# Nanobody contacts with a Nitrospinota antibiotic biosynthesis monooxygenase

The target was an antibiotic biosynthesis monooxygenase from a Nitrospinota bacterium.

Target sequence: MYIVMNRFQVAEGREGEFEEIWRTRDSYLKEVDGFREFNLLRGEGGDFISHTIWESKSAFEGWVGSDAFHKAHSRASETPPDIFAGPAKVSMYDVLMTQTK

Starting nanobody, numbered sequentially along the chain: DVQLVESGGGVVQPGGSLRLSCVASGYLYDEIDYGWYRQAPGKEREKVAHISFYGIITYADSAKGRFTISRDESKNTVYLQMNSLRPEDTAAYYCRADLLMRGKSYWGQGTLVTVSS

Here is the predicted structure of the unmutated complex.
């Protein structure tokens, strides 16, 4: 399994707007081969992470190159200008071990 | 708003090389994809090379093995190294940025590449 995290720095007072963008957007991810799970994480101080779990690195790369990926980000075009206070960062990891209850 | 300024175009002989640069400035707080496109006179603009925010690179068939896209994030600059140039590569070359979260795209003004004897 493969995990991709996109980290965002959201400007002070704009956190609710950012959350609403994700809450109201159509999700194309449910139709993507090899997609497993999406979580939007809220930390303190405008810190947010979009956290995705994939069956493989290849499944993730297939998603990024797909029309569905571009359609999903086209709808994110409703993101207000100046909502971010800093650069976006990506972190990508192979899962070495999983434990579940 | 994002501004893109291309440079590095010029006149070169067949078999020669050029390195194009695209400097991005402005509001760059997004997940940004970059691409190089070209347009020959009387033809439609076509993608040549693309580099995603995640580092995934793709090329048009006409560019594979001859052209290399890369970026230097510290300089907000995207490059197109073009080797083994042919007269068919003669075109205006454009840089494009796609801001994934804002769903906005920006084009540079273009830089002219002429490959002739």
């Amino acid at each position: 399994m493969y995990i991709v995290m996109n980290r965002f720095q959201v400007a002070e007072g704009r956190e609710g707007e950012f959350e609403e963008i994700w809450r109201t957007r159509d999700s194309y991810l449910k139709e993507v081969d090899g997609f497993r799970e999406f979580n939007l994480l809220r930390g303190e101080g405008g810190d947010f992470i979009s956290h995705t779990i994939w069956e493989s690195k290849s499944a993730f790369e297939g998603w990024v190159g797909s029309d569905a990926f571009h359609k999903a980000h086209s709808r994110a075009s409703e993101t207000p200008p100046d909502i971010f206070a800093g650069p976006a960062k990506v972190s990508m990891y192979d899962v070495l071990m999983t434990q579940t209850k | 708003d994002v501004q893109l300024v291309e440079s590095g175009g010029g006149v070169v002989q067949p078999g020669g090389s050029l390195r194009l640069s695209c400097v991005a400035s402005g509001y760059l707080y997004d997940e940004i994809d970059y691409g190089w496109y070209r347009q020959a006179p009387g033809k439609e603009r076509e993608k040549v090379a693309h580099i995603s925010f995640y580092g995934i690179i793709t090329y048009a068939d006409s560019a594979k093995g001859r052209f290399t896209i890369s970026r230097d994030e510290s300089k907000n600059t995207v490059y197109l190294q073009m080797n083994s140039l042919r007269p068919e590569d003669t075109a205006a070359y454009y840089c494009r940025a796609d801001l994934l979260m804002r769903g906005k795209s920006y084009w540079g003004q273009g830089t002219l590449v002429t490959v002739s004897s």

Nothing here rests on a binding measurement; every structure and outcome is a computed prediction.

## CDR1 and CDR2 at the target's loop and strands

The first candidate carried the CDR1 swap Tyr29Lys and was predicted to bind more weakly than its parent, the starting design. Tyr29 had lain along the target loop formed by Phe84, Ala85, Gly86 and Pro87. Lysine reached the same four residues, but a flexible, charged chain probably covered this nonpolar stretch less well than a flat ring. The binder's Tyr27 also shifted from target Asp82 and Phe84 to Pro81.

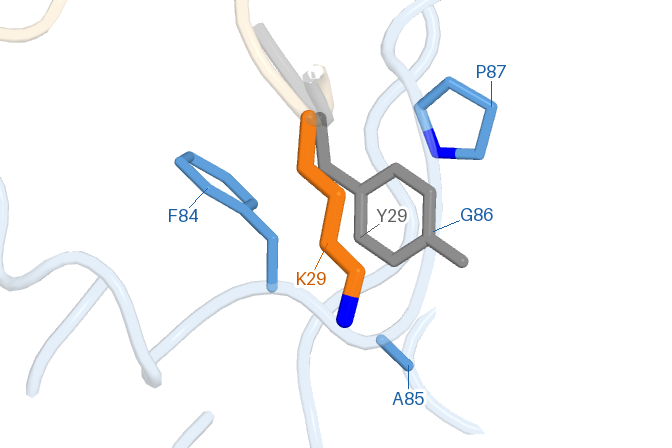
Tyr29Lys beside target Phe84, Ala85, Gly86 and Pro87, with the old side chain in gray, the new one in orange and the target's residues in blue. Each close-up shows one of several predicted models, with close polar atoms joined by dashes; the text follows the consensus of the predictions, so the two can differ.

Tyr54Phe, in CDR2, was predicted to be deleterious. The parent's tyrosine sat between the target's strand residues Val4, Asn6 and Val90 and its helical residues Phe60, Val64 and Phe69, and it hydrogen-bonded to Asn6. Phenylalanine lacks only the hydroxyl, so that bond may have helped to seat the ring, although the candidate could not be placed reliably enough to confirm this.

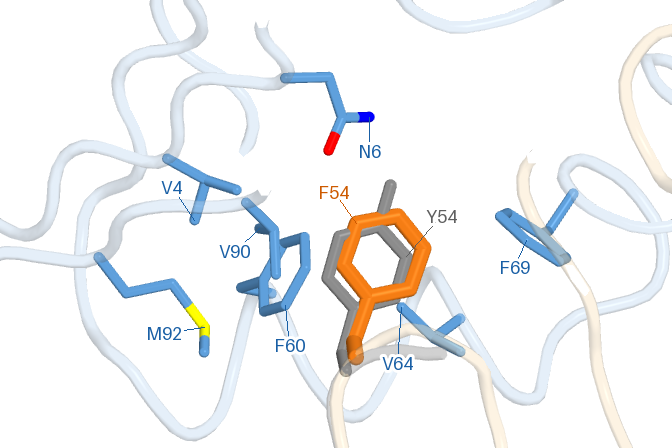
Tyr54Phe among target Val4, Asn6, Phe60, Val64, Phe69 and Val90.

## CDR2 and CDR3 along the target's helices

Combining Ser52Phe in CDR2 with Gly103Met in CDR3 gave a candidate predicted to bind much more weakly. In the parent, Ser52 only grazed target Val64, and Gly103 lay lightly against the helical His73, Ala76 and Ser77. No dependable binding geometry emerged. Either larger side chain might have crowded its helix, and replacing glycine might also have restricted the loop.

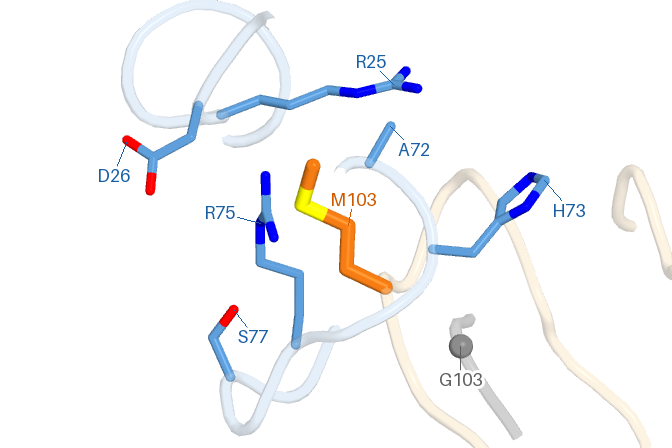
Gly103Met near target Arg25, Ala72, His73, Arg75 and Ser77.

The pair Phe53Leu and Gly103Phe was predicted to be very harmful. The binder's Phe53, in CDR2, had rested on target Ala88, Lys89 and Val90, where a loop runs into a strand. The candidate's position on the target was uncertain, so the loss of this ring could not be separated from the added bulk at 103. The starting design remained the parent.

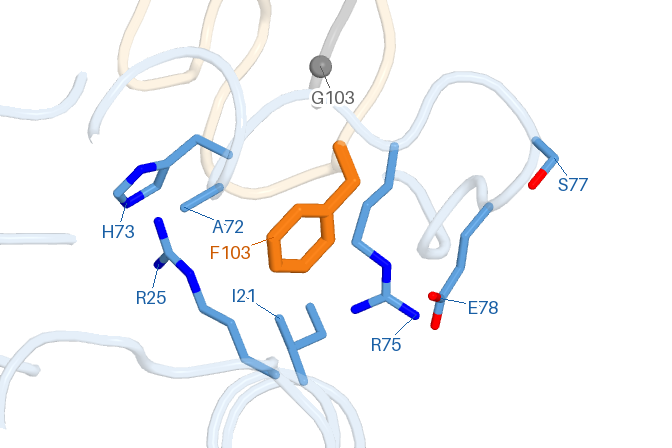
Gly103Phe near target Ile21, Arg25, His73, Ser77 and Glu78.

## CDR3 and the target's aromatic patch

With the CDR3 swaps Met101Trp and Arg102Ile, the nanobody was predicted to bind more tightly. Met101 had touched target Phe8, Trp22 and Phe84. Tryptophan kept those contacts and the backbone hydrogen bond to Thr79, while adding packing against Phe18, Ile21 and Thr79. Ile102 only skimmed the target, whereas arginine had leaned on Thr79 and Pro81. The binder's Tyr29 also gained a backbone hydrogen bond to target Ala88.

Better filling of a hydrophobic patch by the broad indole ring was a plausible explanation, but the swaps were tested only as a pair. Both were carried into the new parent.

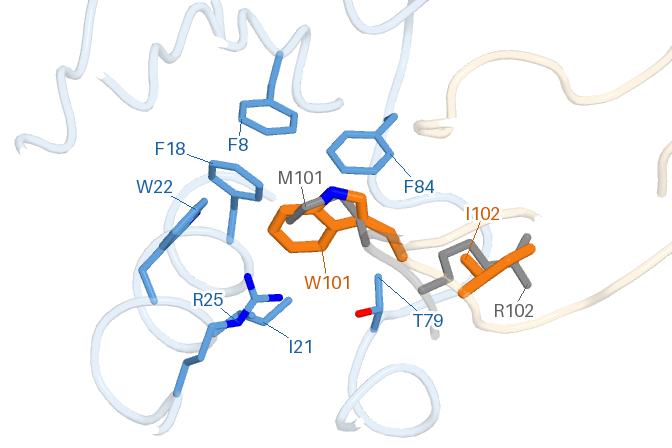
Met101Trp and Arg102Ile, with target Phe8, Phe18, Ile21, Trp22, Thr79 and Phe84.

## CDR1 and CDR2 around target Asn6

Tyr54Pro was predicted to weaken binding. In this parent, Tyr54 hydrogen-bonded to target Asn6 and nestled against Phe60, Val64, Phe69, Val90 and Met92; proline retained only Phe60. The binder's neighboring Phe53 traded target Ala88 and Lys89 for Phe69, and the backbone bond from Tyr29 disappeared. Proline probably left the pocket underfilled and may have reshaped CDR2.

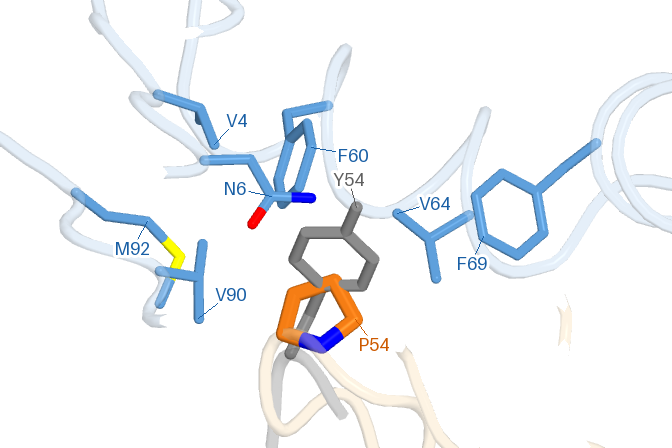
Tyr54Pro among target Val4, Asn6, Phe60, Val64, Phe69, Val90 and Met92.

Phe53Trp together with Ile102Arg was predicted to be beneficial. Tryptophan preserved the packing on target Ala88, Lys89 and Val90 and added a hydrogen bond to Asn6, which its ring NH can donate and phenylalanine cannot. The restored Arg102 made only glancing contact with target Ser77 and Asp82, and Tyr29 lost its backbone bond to Ala88. The new bond suggested a role for Trp53, though this comparison did not isolate it. The candidate became the parent, differing from the start by Trp53 and Trp101.

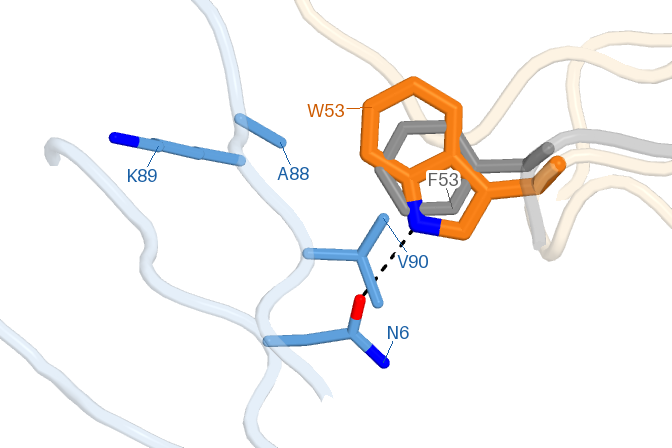
Phe53Trp beside target Asn6, Ala88, Lys89 and Val90.

A candidate bearing Glu31Arg in CDR1 and Ile56Ala in CDR2 was predicted to bind more weakly. Position 31 moved from target Phe8 to Asn6, and alanine gave up the hold that Ile56 had on the helical Glu61 and Val64. The binder's Trp53 still touched Asn6 but lost its hydrogen bond there, along with its contacts to Ala88 and Lys89. Tyr27 gained a bond to the backbone of target Phe84. Crowding by arginine, lost packing at 56, or both could have been responsible.

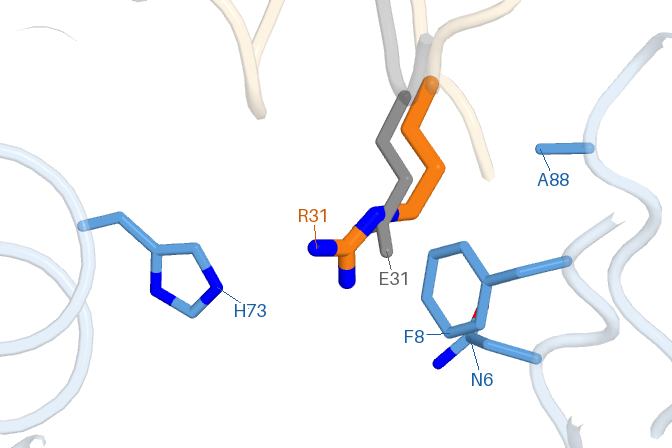
Glu31Arg near target Asn6, Phe8, His73 and Ala88.

Tyr29Ser with Trp53Arg was predicted to be strongly deleterious. The swaps removed two rings that covered adjoining parts of the target, Phe84 to Pro87 and Ala88 to Val90. A small polar residue and a charged one were presumably poor substitutes on that surface, but the modelled complex was too uncertain to show their contacts or apportion the loss.

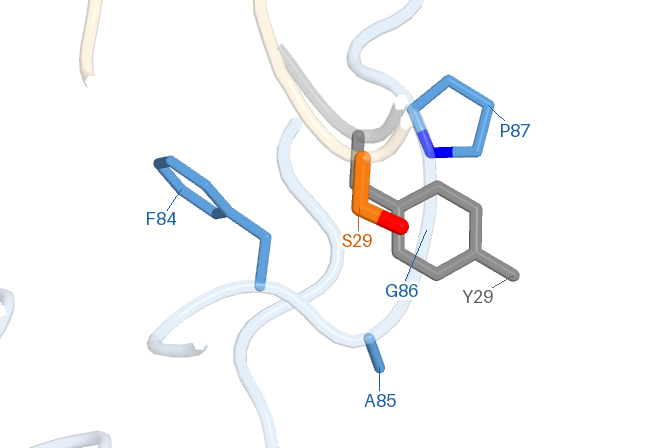
Tyr29Ser beside target Phe84, Ala85, Gly86 and Pro87.

On its own, Glu31Met was predicted to be helpful. The parent's glutamate touched only target Phe8, while methionine packed against both Phe8 and Asn6. An uncharged, flexible side chain probably suited this spot because it could fit against the aromatic ring without the cost of stripping water from a carboxylate. Met31 joined the two tryptophans in the parent.

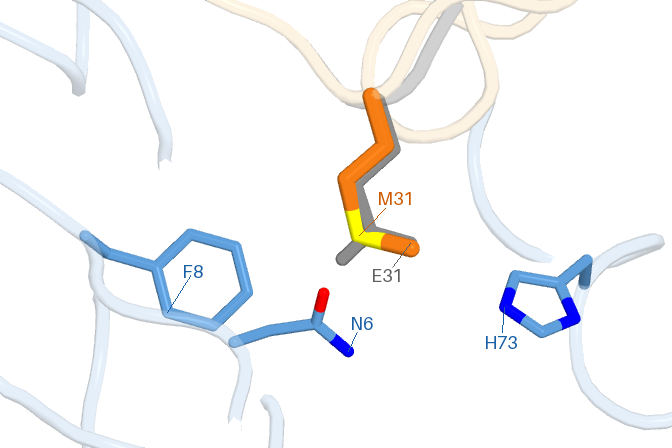
Glu31Met near target Asn6, Phe8 and His73.

## The target's Phe84 to Pro87 loop and the flanks of CDR2

The candidate with Tyr29Leu and Ser52Glu was predicted to bind far more weakly. Leucine still met target Phe84, Gly86 and Pro87 but missed Ala85. Glutamate brushed target Val64 and Phe69, bringing a charge close to nonpolar side chains. A salt bridge that the parent formed between its Arg102 and target Asp82 was also lost. These modest contact changes did not fully explain so large a drop.

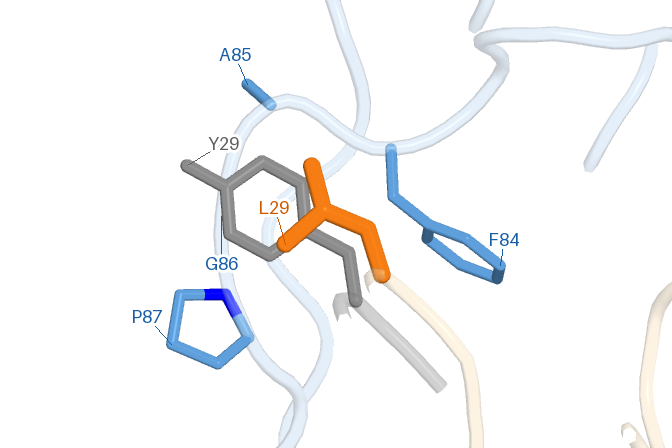
Tyr29Leu beside target Phe84, Ala85, Gly86 and Pro87.

Pairing Tyr29Thr with Ile56Met was predicted to do substantial harm. Threonine offered much less surface to the target loop than tyrosine, and methionine replaced the compact, branched side chain that had rested on target Glu61 and Val64. The prediction did not settle on a trustworthy arrangement, leaving each swap's share unknown.

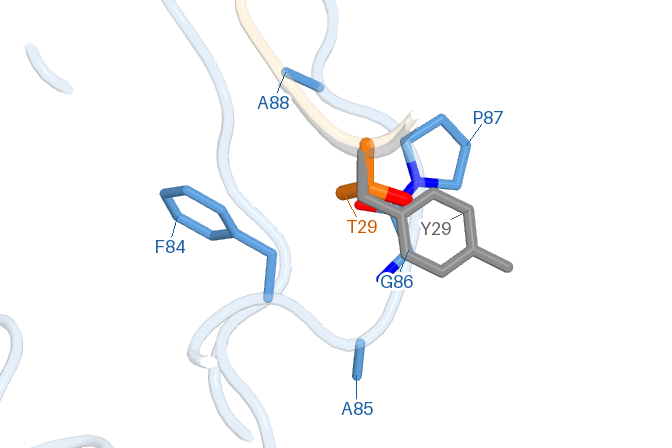
Tyr29Thr, with the variant overlaid on the parent's pose, beside target Phe84, Ala85, Gly86, Pro87 and Ala88.

When Tyr29Thr was combined with Ser52Phe, binding was again predicted to be much weaker. Of tyrosine's four partners on the target loop, threonine kept only Gly86. Phe52 made firmer contact than serine had, reaching target Val64 and His70, but Met31 lost target Asn6 and the Arg102 salt bridge broke. Any benefit from the new ring was evidently outweighed, and the ring may itself have displaced the binder.

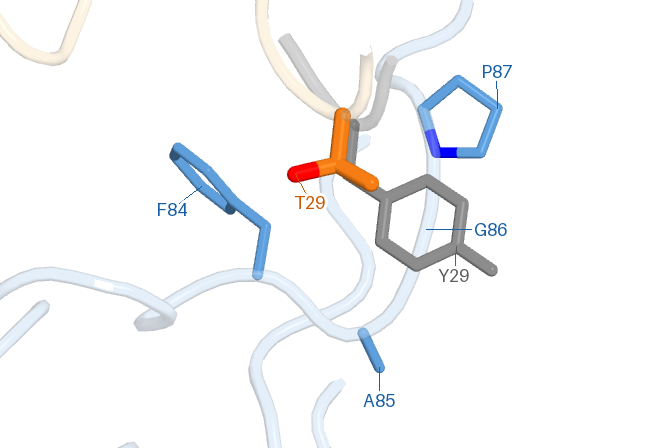
Tyr29Thr beside target Phe84, Ala85, Gly86 and Pro87.

Two CDR1 swaps, Tyr27Phe and Tyr29Gln, were together predicted to be highly deleterious. Tyr27 had been only loosely associated with target Asp82 and Phe84, and phenylalanine settled on Pro81 instead. Gln29 touched Gly86 alone, and the Arg102 salt bridge was again absent. Reduced coverage of the loop fitted the earlier results at 29, although an effect of Phe27 could not be excluded.

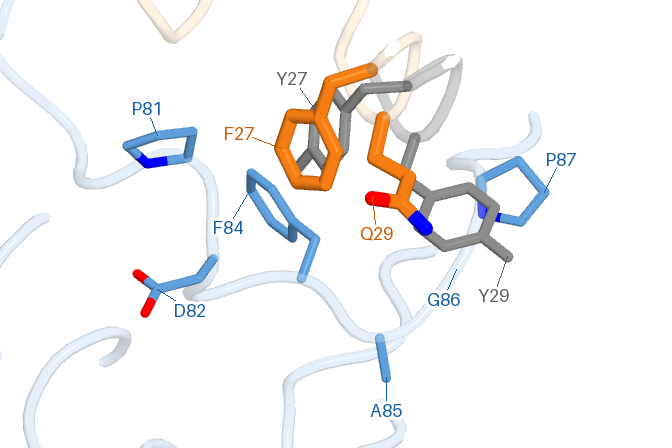
Tyr27Phe and Tyr29Gln along target Pro81, Asp82 and Phe84 to Pro87.

## The target's strands and the Asp82 edge

Reverting a single position with Trp53Phe gave a candidate predicted to bind more weakly. Phenylalanine covered the same target residues, Ala88, Lys89 and Val90, but made no hydrogen bond to Asn6. The return of the backbone bond between binder Tyr29 and target Ala88 did not compensate. This comparison isolated the advantage of tryptophan at 53, probably owed to its hydrogen bond and larger ring.

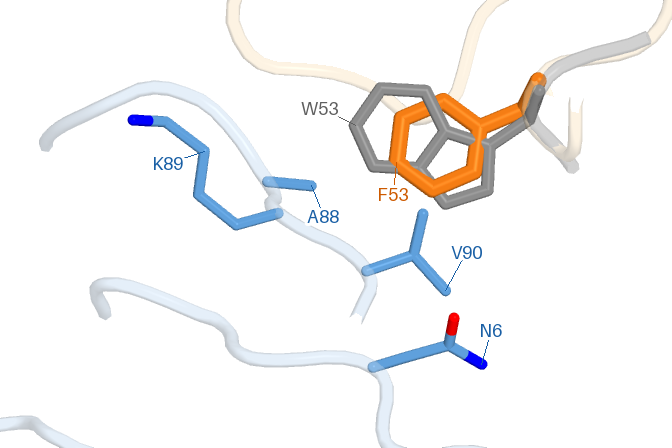
Trp53Phe beside target Asn6, Ala88, Lys89 and Val90.

Met31Gln plus Tyr54Leu was predicted to bind much more weakly. Glutamine kept target Phe8 but lost Asn6. Leucine held on to Phe60, Val64, Phe69, Val90 and Met92, yet reached neither Val4 nor Asn6. The binder's Trp53 shifted from Ala88 and Lys89 toward Phe69, still touching Asn6 but no longer bonded to it. With both hydrogen bonds to Asn6 gone, the remaining hydrophobic packing appeared insufficient, though neither swap could be blamed alone.

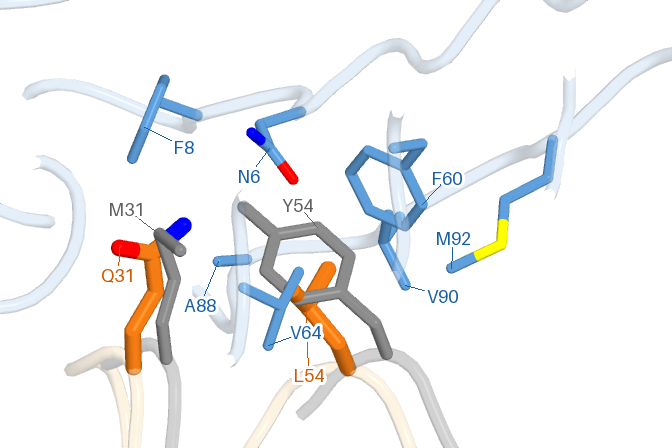
Met31Gln and Tyr54Leu among target Asn6, Phe8, Phe60, Val64, Val90 and Met92.

In CDR3, Arg102Val was predicted to be neutral. Valine gave up the salt bridge to target Asp82 and packed on Thr79, while Tyr29 regained its backbone bond to Ala88. The gains may have offset the loss, or the salt bridge may have been worth little in competition with water. The parent was retained, with Arg102.

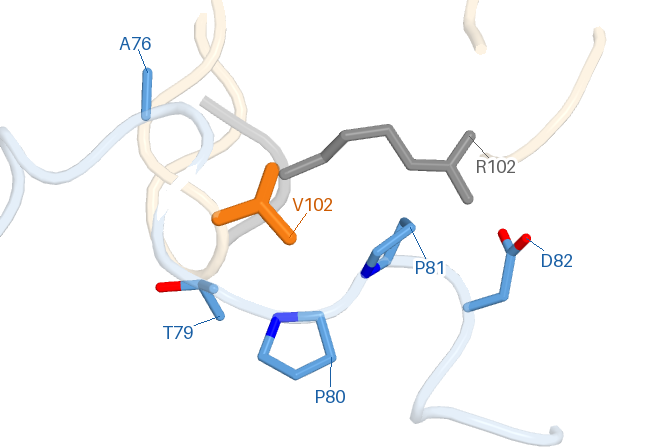
Arg102Val near target Ala76, Thr79, Pro80, Pro81 and Asp82.

The single swap Trp53Glu was predicted to be harmful. Glutamate kept only target Val90, losing Ala88, Lys89 and the hydrogen bond to Asn6, and it formed no salt bridge with the nearby lysine. Tyr29 again gained its backbone bond to Ala88. The site appeared to reward a broad ring with a hydrogen-bond donor more than a complementary charge.

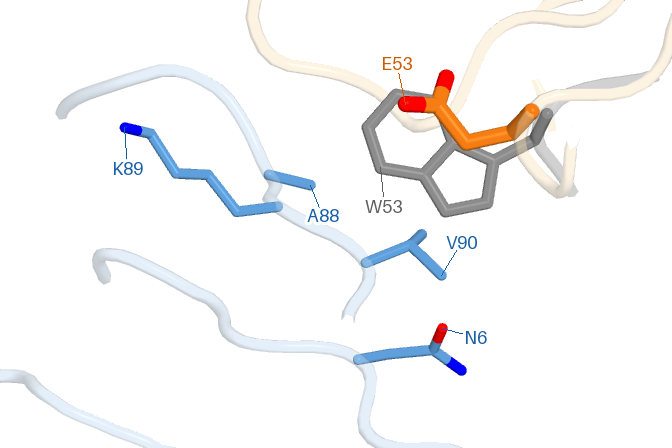
Trp53Glu beside target Asn6, Ala88, Lys89 and Val90.

With Tyr29Ile and Tyr54Arg, the nanobody was predicted to bind far more weakly. One swap removed the ring from the target's Phe84 to Pro87 loop, and the other put a charge at the position that had filled the largely hydrophobic pocket beside Asn6. Either could have been costly, but no credible placement was obtained from which to judge them.

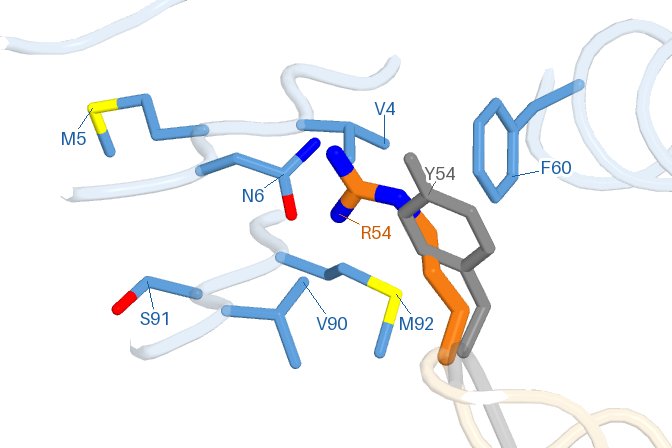
Tyr54Arg, with the variant overlaid on the parent's pose, near target Val4, Asn6, Phe60, Val90 and Met92.

## The whole interface

The best design overall carried Glu31Met, Phe53Trp and Met101Trp. It was predicted to bind much more tightly than the starting nanobody, and its interface was modelled with confidence.

Final sequence: DVQLVESGGGVVQPGGSLRLSCVASGYLYDMIDYGWYRQAPGKEREKVAHISWYGIITYADSAKGRFTISRDESKNTVYLQMNSLRPEDTAAYYCRADLLWRGKSYWGQGTLVTVSS

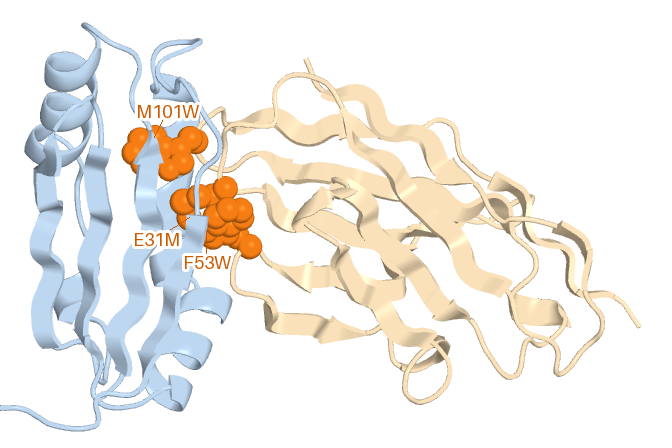
The whole final complex, with the target in pale blue, the binder in pale orange and the side chains that differ from the start as orange spheres.

The predictions favored four aromatic anchors on the binder. Tyr29 covered the target loop from Phe84 to Pro87, and every candidate that replaced it lost ground, although only lysine was tested alone. Trp53 lay over target Ala88 to Val90, and Tyr54 filled the pocket between the strands and Phe60, Val64 and Phe69. Both hydrogen-bonded to target Asn6, and phenylalanine was a poorer choice at either position, suggesting that each needed a ring with a polar group. Trp101 spread across target Phe8, Phe18, Ile21, Trp22 and Phe84, though its benefit was never isolated.

Around these anchors, the predictions favored methionine over glutamate at binder position 31, against target Asn6 and Phe8. Ile56 on target Glu61 and Val64, and Leu100 on His73, supplied further packing. Position 102 accepted arginine or valine about equally. The backbone bond from Tyr29 to target Ala88 was a poor guide, appearing in candidates predicted to be tighter, weaker and unchanged.

The predictions argued against shrinking the anchors, replacing them with charged residues or giving up the hydrogen bonds to target Asn6. On the less direct evidence of paired swaps, they also favored keeping the binder's Ser52 and Gly103 small where they approached the target's helices.